Designing a nanobody against a PemK/MazF family toxin

How can one binder surface suit exposed hydrocarbon, charged side chains and bare backbone at once? That is the problem posed by this site on a type II toxin-antitoxin system PemK/MazF family toxin from the DPANN group. Covering its nonpolar patches also takes water away from polar groups nearby, which then need new partners.

Target sequence: MIKGEVWLVEFPFADGHEQIGTRPVIIIADTKVNICIVVPLTSNLQALRFPYTIEINPSRKNGLREISVALIFQVRAIDKKRLIKKLGKIEMNVLKEIDLMLKNLLDI

Starting nanobody: QVQLVESGGGLVRPGGSLRLSCAASGSISSINRAGWYRQAPGKQRELVARIYGNGFIFYADSVKGRFTISRDNAKNAVYLQMNSLKPEDTAVYYCNAFFGGEGGATYWGQGTQVTVSS

Structure prediction before any mutation:
Amino acid sequence: MIKGEVWLVEFPFADGHEQIGTRPVIIIADTKVNICIVVPLTSNLQALRFPYTIEINPSRKNGLREISVALIFQVRAIDKKRLIKKLGKIEMNVLKEIDLMLKNLLDI
Amino acid sequence: QVQLVESGGGLVRPGGSLRLSCAASGSISSINRAGWYRQAPGKQRELVARIYGNGFIFYADSVKGRFTISRDNAKNAVYLQMNSLKPEDTAVYYCNAFFGGEGGATYWGQGTQVTVSS
């Protein structure tokens, strides 16, 4: 897997307000162990009210079926075994915006 | 149908200031987020500033401390105050907004030219 790839992922049941079920994510980093760092996507467009979110238009290249919101503030580690299927790759201009927001969020 | 119209561009000397305005026209339900992008000749369009529906603001590193984005929800308008302008700020500036609701969409203005030159 490569940074910027869009993958379908299975999220298990979790305590709290986390999303469950099958969701697309954007790969941010491959840790070289069984873990990768991802930004989850949601189809709930009201998420754009919150900071560290970016809308992503669907395209053949990125493999999304509908307008999605990257939840950059929910960047997280997941086990690579949860990766189900590669959908595509995010457009470079969108990935640049995600990187800028990650840098700001992480104060680096 | 929503249209975004930028204004306030022009020619200014280094160190000068300009205020860009972006007015939305047509039917509008809500603005989830708005922003300013710029594109210099032969270069890709880049993000300058973004303001979210909850008021949070993001700036590109190259403009922090010099540019201020704001919005006036009553007028359906977004502004970019640009101070301490430099020649590298020369570009066409585009307003961009995402209007929410089911089947939401991103809209772009036509652009306004900003030229910083001695």
């Amino acid at each position: 897997m490569i940074k910027g790839e869009v993958w379908l992922v299975e999220f298990p049941f979790a305590d709290g307000h986390e999303q469950i079920g099958t969701r697309p994510v954007i790969i941010i980093a491959d840790t070289k162990v069984n873990i990768c760092i991802v930004v989850p996507l949601t189809s709930n467009l009201q998420a754009l009210r919150f900071p560290y979110t970016i809308e992503i238009n669907p395209s053949r290249k990125n493999g999304l079926r509908e307008i999605s919101v990257a939840l950059i503030f929910q960047v997280r580690a997941i086990d690579k075994k949860r990766l189900i299927k590669k959908l595509g790759k995010i457009e470079m201009n969108v990935l640049k915006e995600i990187d800028l927001m990650l840098k700001n969020l992480l104060d680096i | 149908q929503v249209q975004l119209v930028e204004s306030g561009g022009g020619l200014v000397r280094p160190g000068g200031s300009l205020r860009l305005s972006c007015a939305a026209s047509g039917s509008i339900s809500s603005i989830n987020r708005a922003g300013w992008y710029r594109q210099a000749p032969g270069k890709q369009r880049e993000l300058v500033a973004r303001i979210y529906g909850n008021g949070f603001i993001f700036y590109a590193d190259s403009v922090k401390g010099r540019f201020t984005i704001s919005r006036d929800n009553a007028k359906n308008a977004v502004y970019l105050q640009m101070n301490s302008l430099k020649p590298e700020d020369t570009a066409v500036y585009y307003c961009n907004a995402f209007f929410g609701g089911e089947g939401g969409a991103t809209y772009w203005g036509q652009g306004t030219q900003v030229t910083v030159s001695s």

All structures and outcomes here are computed predictions, and none is an experimental measurement. Numbering runs sequentially along each chain, without an antibody scheme.

At the start, binder R33 and R50 form salt bridges with target E55, while binder Y37, L47 and R50 meet target E97. Aromatic side chains from the binding loops CDR2 and CDR3 cover nearby helices and a loop. Each trial modifies the reference, meaning the best design so far, and its swaps carry forward only if predicted binding improves.

1. What happens with Y52H and G53E, both in CDR2? Result: predicted binding is much weaker. In the reference, binder Y52 lies against target F50 and P51 and hydrogen-bonds to the T53 backbone, while binder G53 grazes target R49. The variant has no reliable placement. Histidine may be too short to replace tyrosine, but either swap could be responsible.

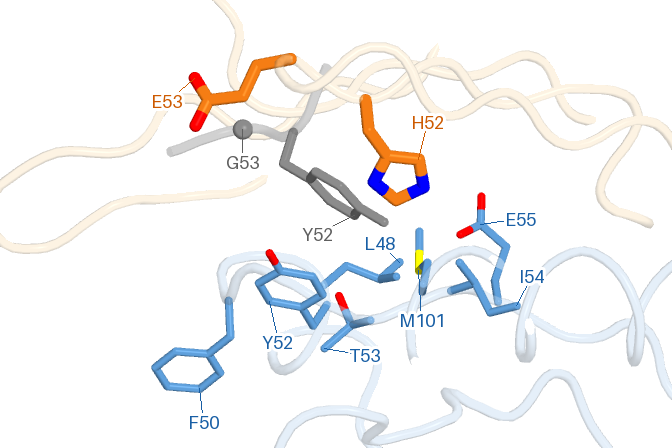
Y52H and G53E near target F50, Y52 and T53, with old side chains in gray, new ones in orange and target residues in blue. Here and below, any dashes link polar atoms that lie close in one sampled model; the discussion ignores those that don't recur across predictions.

2. What do N54S in CDR2 and G104A in CDR3 do? Result: predicted binding is about the same. Binder N54 rests on target R49, whereas serine only brushes R49 and P51. Binder position 104 stays peripheral. The asparagine's packing therefore seems dispensable here.

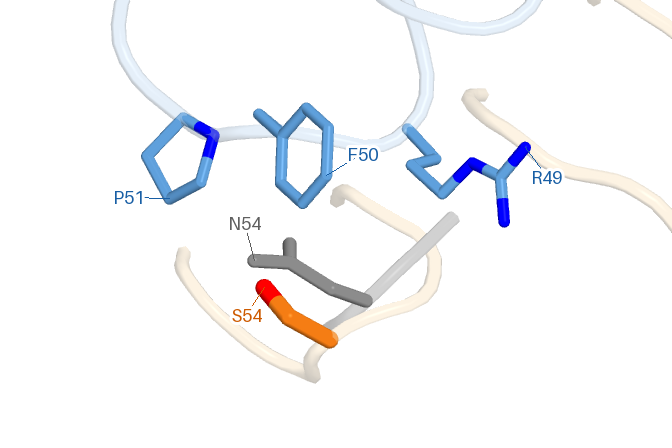
N54S beside target R49, F50 and P51.

3. How do N32R in CDR1, F58W in CDR2 and G104N in CDR3 fare? Result: there is little change in predicted binding, although the nanobody sits differently. Binder position 58 leaves target L100, M101 and N104 for P51. The other two positions, formerly marginal, now engage: the arginine pairs with target E55, and the asparagine hydrogen-bonds to target N57, E91 and N93. New contacts need not add up to a better interface.

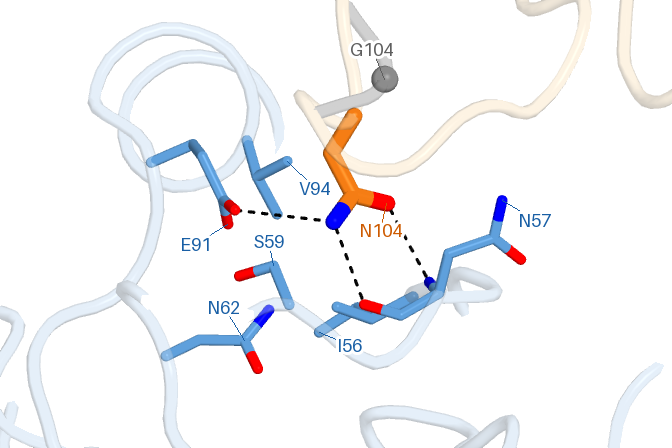
G104N near target N57, E91 and V94, with the old binder laid onto the new pose.

4. What follows from Y52L in CDR2 and N96R in CDR3? Result: far weaker binding is predicted, with no dependable pose. Leucine lacks the ring and hydroxyl that binder Y52 presents to the target. Arginine adds bulk and charge where binder N96 only skims target E55. Their effects cannot be separated.

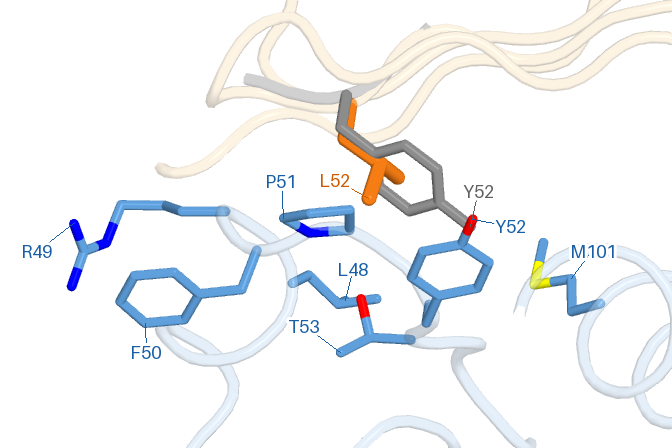
Y52L, overlaid on the earlier pose, near target F50, P51 and T53.

5. What if two glycines gain side chains, through G53S in CDR2 and G101R in CDR3? Result: predicted binding holds roughly level. Serine grazes target R49 just as glycine does. Binder G101 has only a glancing contact with target Q46, and arginine finds no lasting partner.

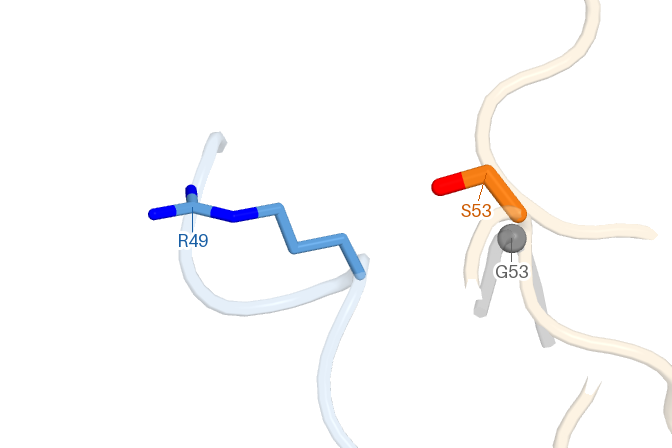
G53S beside target R49.

6. How does Y52H behave alongside N32Y in CDR1? Result: predicted binding is weaker, and the complex cannot be placed with confidence. Binder N32 lies lightly against the target helix spanning L45 to R49, where tyrosine might crowd it. The recurring setback without binder Y52 suggests that its packing and hydrogen bond matter, though it is never changed alone.

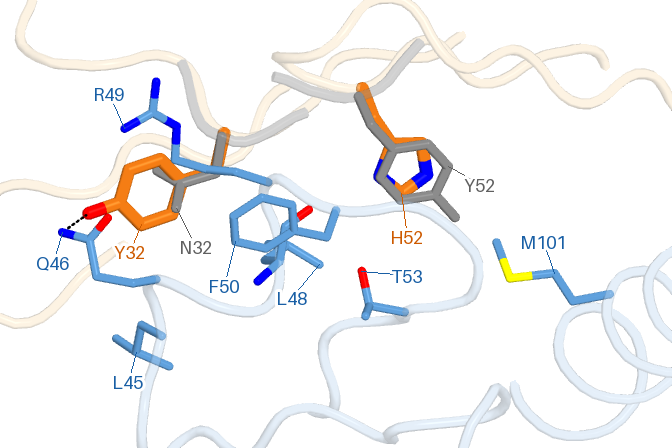
Y52H and N32Y near target L45, R49, F50 and T53.

7. What comes of N54G and F58W in CDR2 with F98L in CDR3? Result: the model predicts much weaker binding. In the reference, binder N54 meets target R49, binder F58 covers the helix bearing target M101, and binder F98 covers target L45, L48 and E55. Reshaping all three may spoil the fit, but no trustworthy pose shows how.

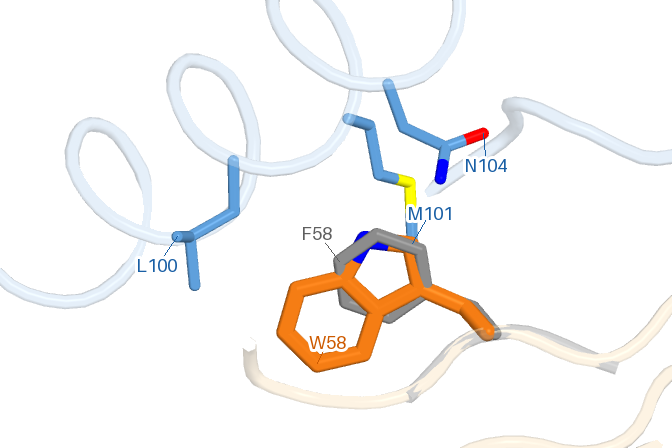
F58W, overlaid on the earlier pose, beside target L100, M101 and N104.

8. What about R33A in CDR1, F56E in CDR2 and F98Q in CDR3? Result: predicted binding is far weaker, and placement is uncertain. Alanine cannot keep the salt bridge to target E55. Polar side chains also replace the rings covering target P51, Y52, L45 and L48, plausibly sacrificing nonpolar burial.

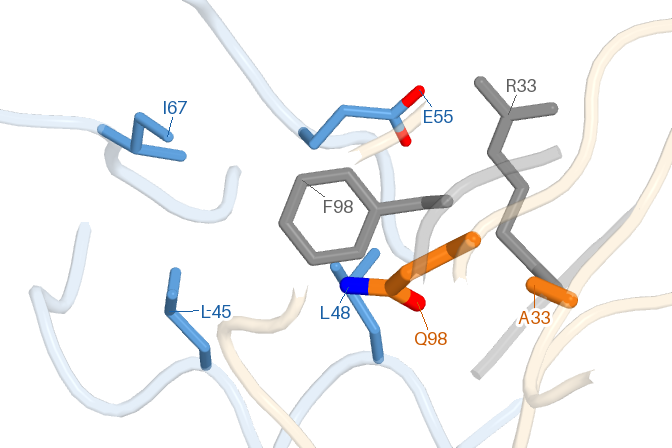
F98Q and R33A, overlaid on the earlier pose, near target L45, L48 and E55.

9. Where do N32E in CDR1 and F58S in CDR2 lead? Result: to much weaker predicted binding, without a settled pose. Serine is probably too small and polar to cover target L100 and M101 as phenylalanine does. The new charge at the interface's edge may also contribute.

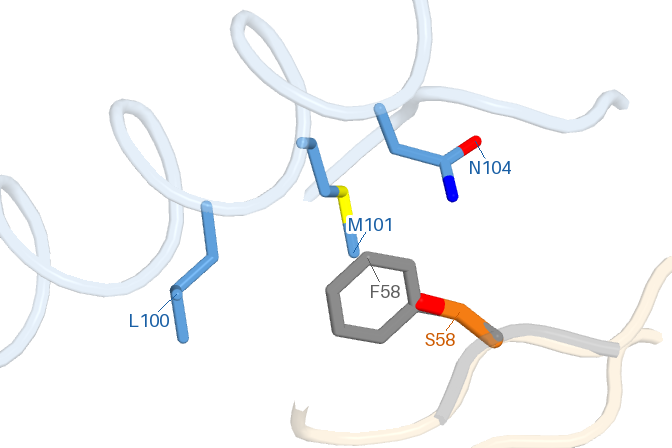
F58S, overlaid on the earlier pose, facing target L100, M101 and N104.

10. How does the design respond to R33F in CDR1 and F58Y in CDR2? Result: binding is predicted to be far weaker. One swap removes a charged partner for target E55, and the other adds a hydroxyl to the ring facing target L100 and M101. Either could leave a polar group unsatisfied, but the new contacts are unresolved.

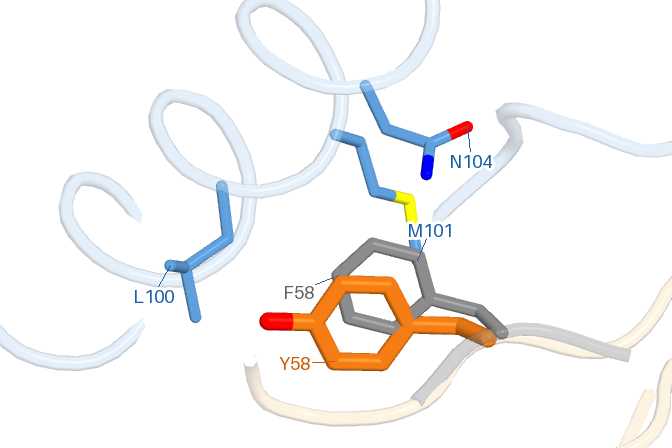
F58Y, overlaid on the earlier pose, near target L100, M101 and N104.

11. What is the effect of N54V in CDR2 with F98L in CDR3? Result: predicted binding weakens, and no reliable pose emerges. Both variants carrying F98L fare poorly, hinting that target L45 and L48 prefer a broad ring. Both also alter binder N54 beside target R49, so the cause remains open.

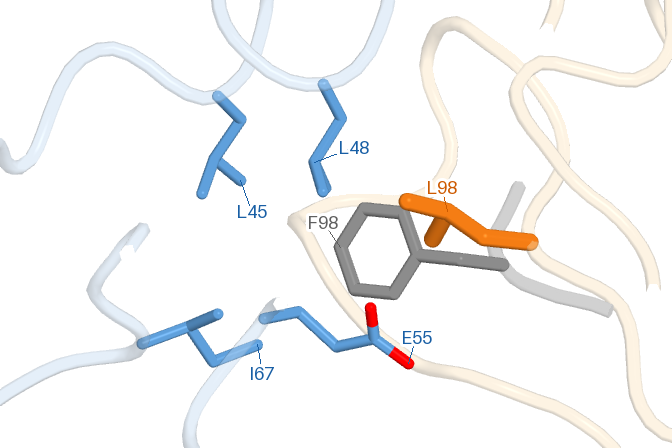
F98L, overlaid on the earlier pose, beside target L45, L48 and E55.

12. What do F58M in CDR2 and G100A in CDR3 bring? Result: predicted binding is much stronger, and this variant replaces the starting design as the reference. Methionine covers the same target L100, M101 and N104, perhaps fitting better because it can flex. Binder A100 gains a backbone hydrogen bond to target Q46, where glycine has no stable contact, and binder F98 reaches target R49. The gain comes despite losing binder R33's salt bridge and binder Y52's hydrogen bond, and neither swap can be credited alone.

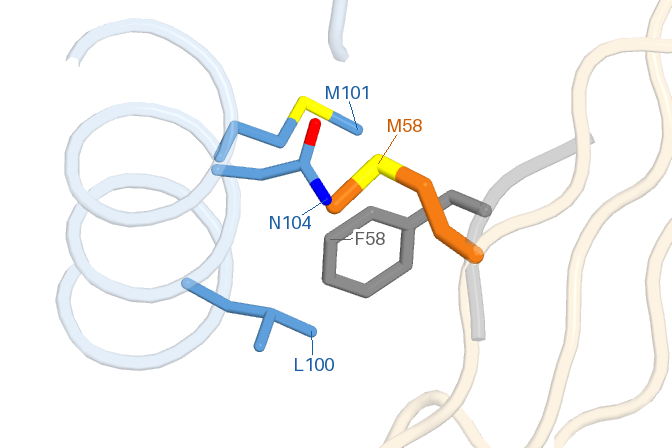
F58M against target L100, M101 and N104.

13. What changes with R33Q in CDR1 and F98W in CDR3? Result: stronger binding is predicted, and both swaps join the reference. Arginine at this stage merely leans on target L48, whereas glutamine hydrogen-bonds to that residue's backbone and to target T53. Its amide can both donate and accept, which may suit this spot. Tryptophan keeps target Q46, L48 and R49 covered but leaves L45. Elsewhere, binder Y52 regains its bond to the target T53 backbone, and binder T106 adds a backbone hydrogen bond to target E55.

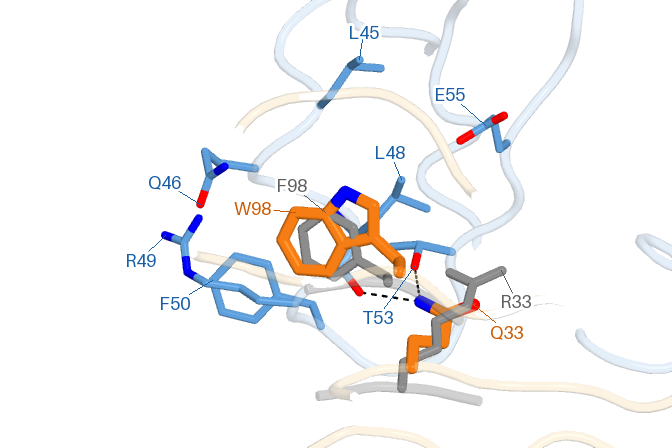
F98W and R33Q among target Q46, L48, R49 and T53.

14. How do F56N in CDR2 and A100G and T106I in CDR3 play out? Result: predicted binding becomes much weaker. Asparagine keeps the contact with target P51 but loses target Y52, and glycine drops the bond to target Q46. Isoleucine touches target L48 and E55 without threonine's hydrogen bonds, and binder Q33 releases target T53. New links from binder R50 and N96 to target E55 apparently do not compensate.

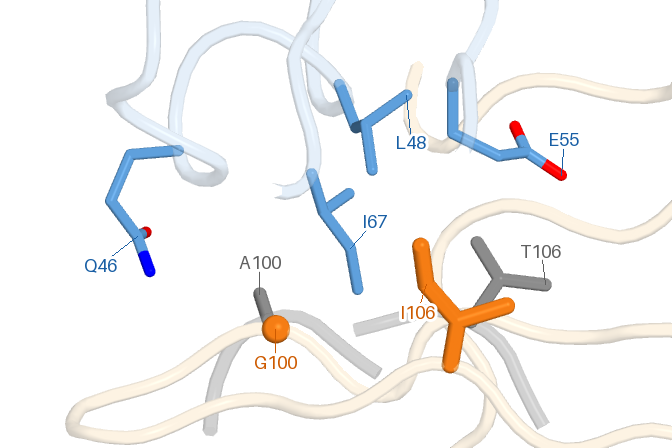
T106I and A100G near target Q46, L48 and E55.

15. What happens with Y59K in CDR2 and T106L in CDR3? Result: predicted binding is weaker. Binder position 59 hardly reaches target L100 with either side chain. Leucine rests against target E55, where threonine forms hydrogen bonds. As in trial 14, a plausible cost is putting hydrocarbon beside a carboxylate.

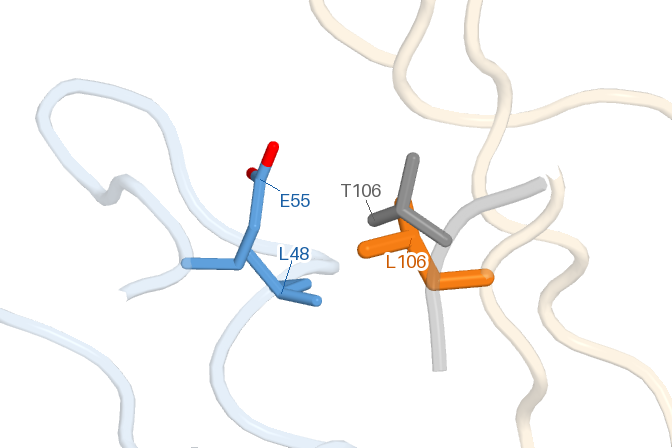
T106L beside target L48 and E55.

16. What do N32L in CDR1 and Y52A in CDR2 produce? Result: much weaker predicted binding. Leucine sits more closely on target R49 than asparagine does. Alanine retains target P51 but loses F50 and the T53 backbone bond, and binder contacts with target N93 and a salt bridge to E97 also disappear. This again suggests that the tyrosine anchors the interface.

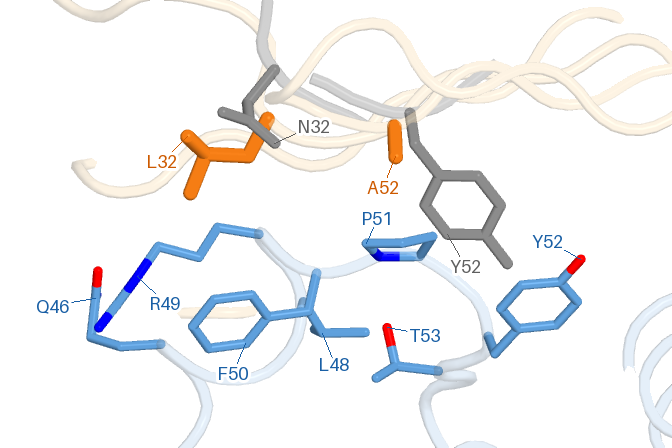
Y52A and N32L near target R49, F50, P51 and T53.

17. How do I28V and I31L in CDR1 combine with F56V in CDR2? Result: predicted binding is stronger, and all three swaps enter the reference. Neither CDR1 position contacts the target steadily, before or after. Valine keeps target Y52 but gives up P51. Binder Y52 and M58 now also reach target Y52, leaving target F50 and L100 respectively, and binder A100 loses its hydrogen bond. These exchanges do not clearly explain the gain.

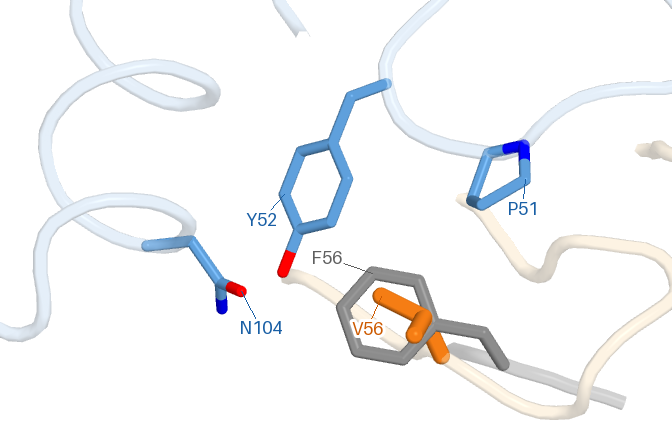
F56V beside target P51, Y52 and N104.

The best design overall comes from trial 17, with predicted binding much stronger than at the start and a confidently modelled interface. It carries I28V, I31L, R33Q, F56V, F58M, F98W and G100A.

Final sequence: QVQLVESGGGLVRPGGSLRLSCAASGSVSSLNQAGWYRQAPGKQRELVARIYGNGVIMYADSVKGRFTISRDNAKNAVYLQMNSLKPEDTAVYYCNAWFAGEGGATYWGQGTQVTVSS

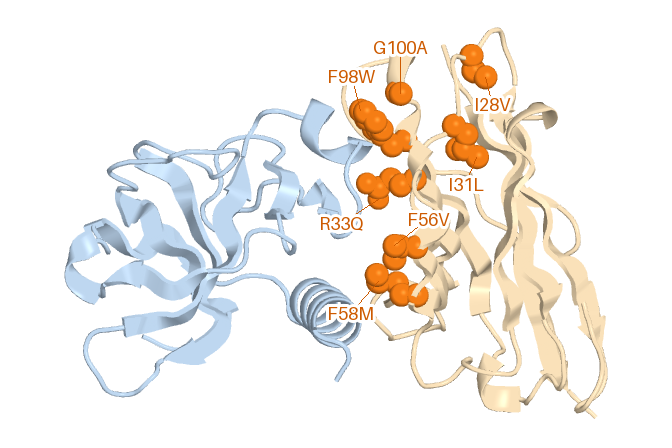
The final complex, with the target in pale blue, the binder in pale orange and side chains that differ from the start as orange spheres.

What does this target want from a binder? Because the swaps come in groups, each preference is an inference. The predictions favor tyrosine at binder position 52, covering target P51 and Y52 while bonding to the T53 backbone. Beside it they favor nonpolar side chains of moderate size: valine at 56 against target Y52, and flexible methionine at 58 against target Y52, M101 and N104. A broad aromatic at binder 98 suits target Q46, L48 and R49.

For the polar groups, the predictions favor neutral hydrogen-bonding partners: binder Q33 for target T53 and the L48 backbone, and binder T106 for target E55. The unchanged framework completes the interface, with Y37 and L47 at target E97, Q44 and R45 at target N93, and D61 paired with target K103. They disfavor designs that replace binder Y52, put serine or tyrosine at 58, make 56 polar, remove the ring at 98, or put a purely hydrocarbon side chain at 106.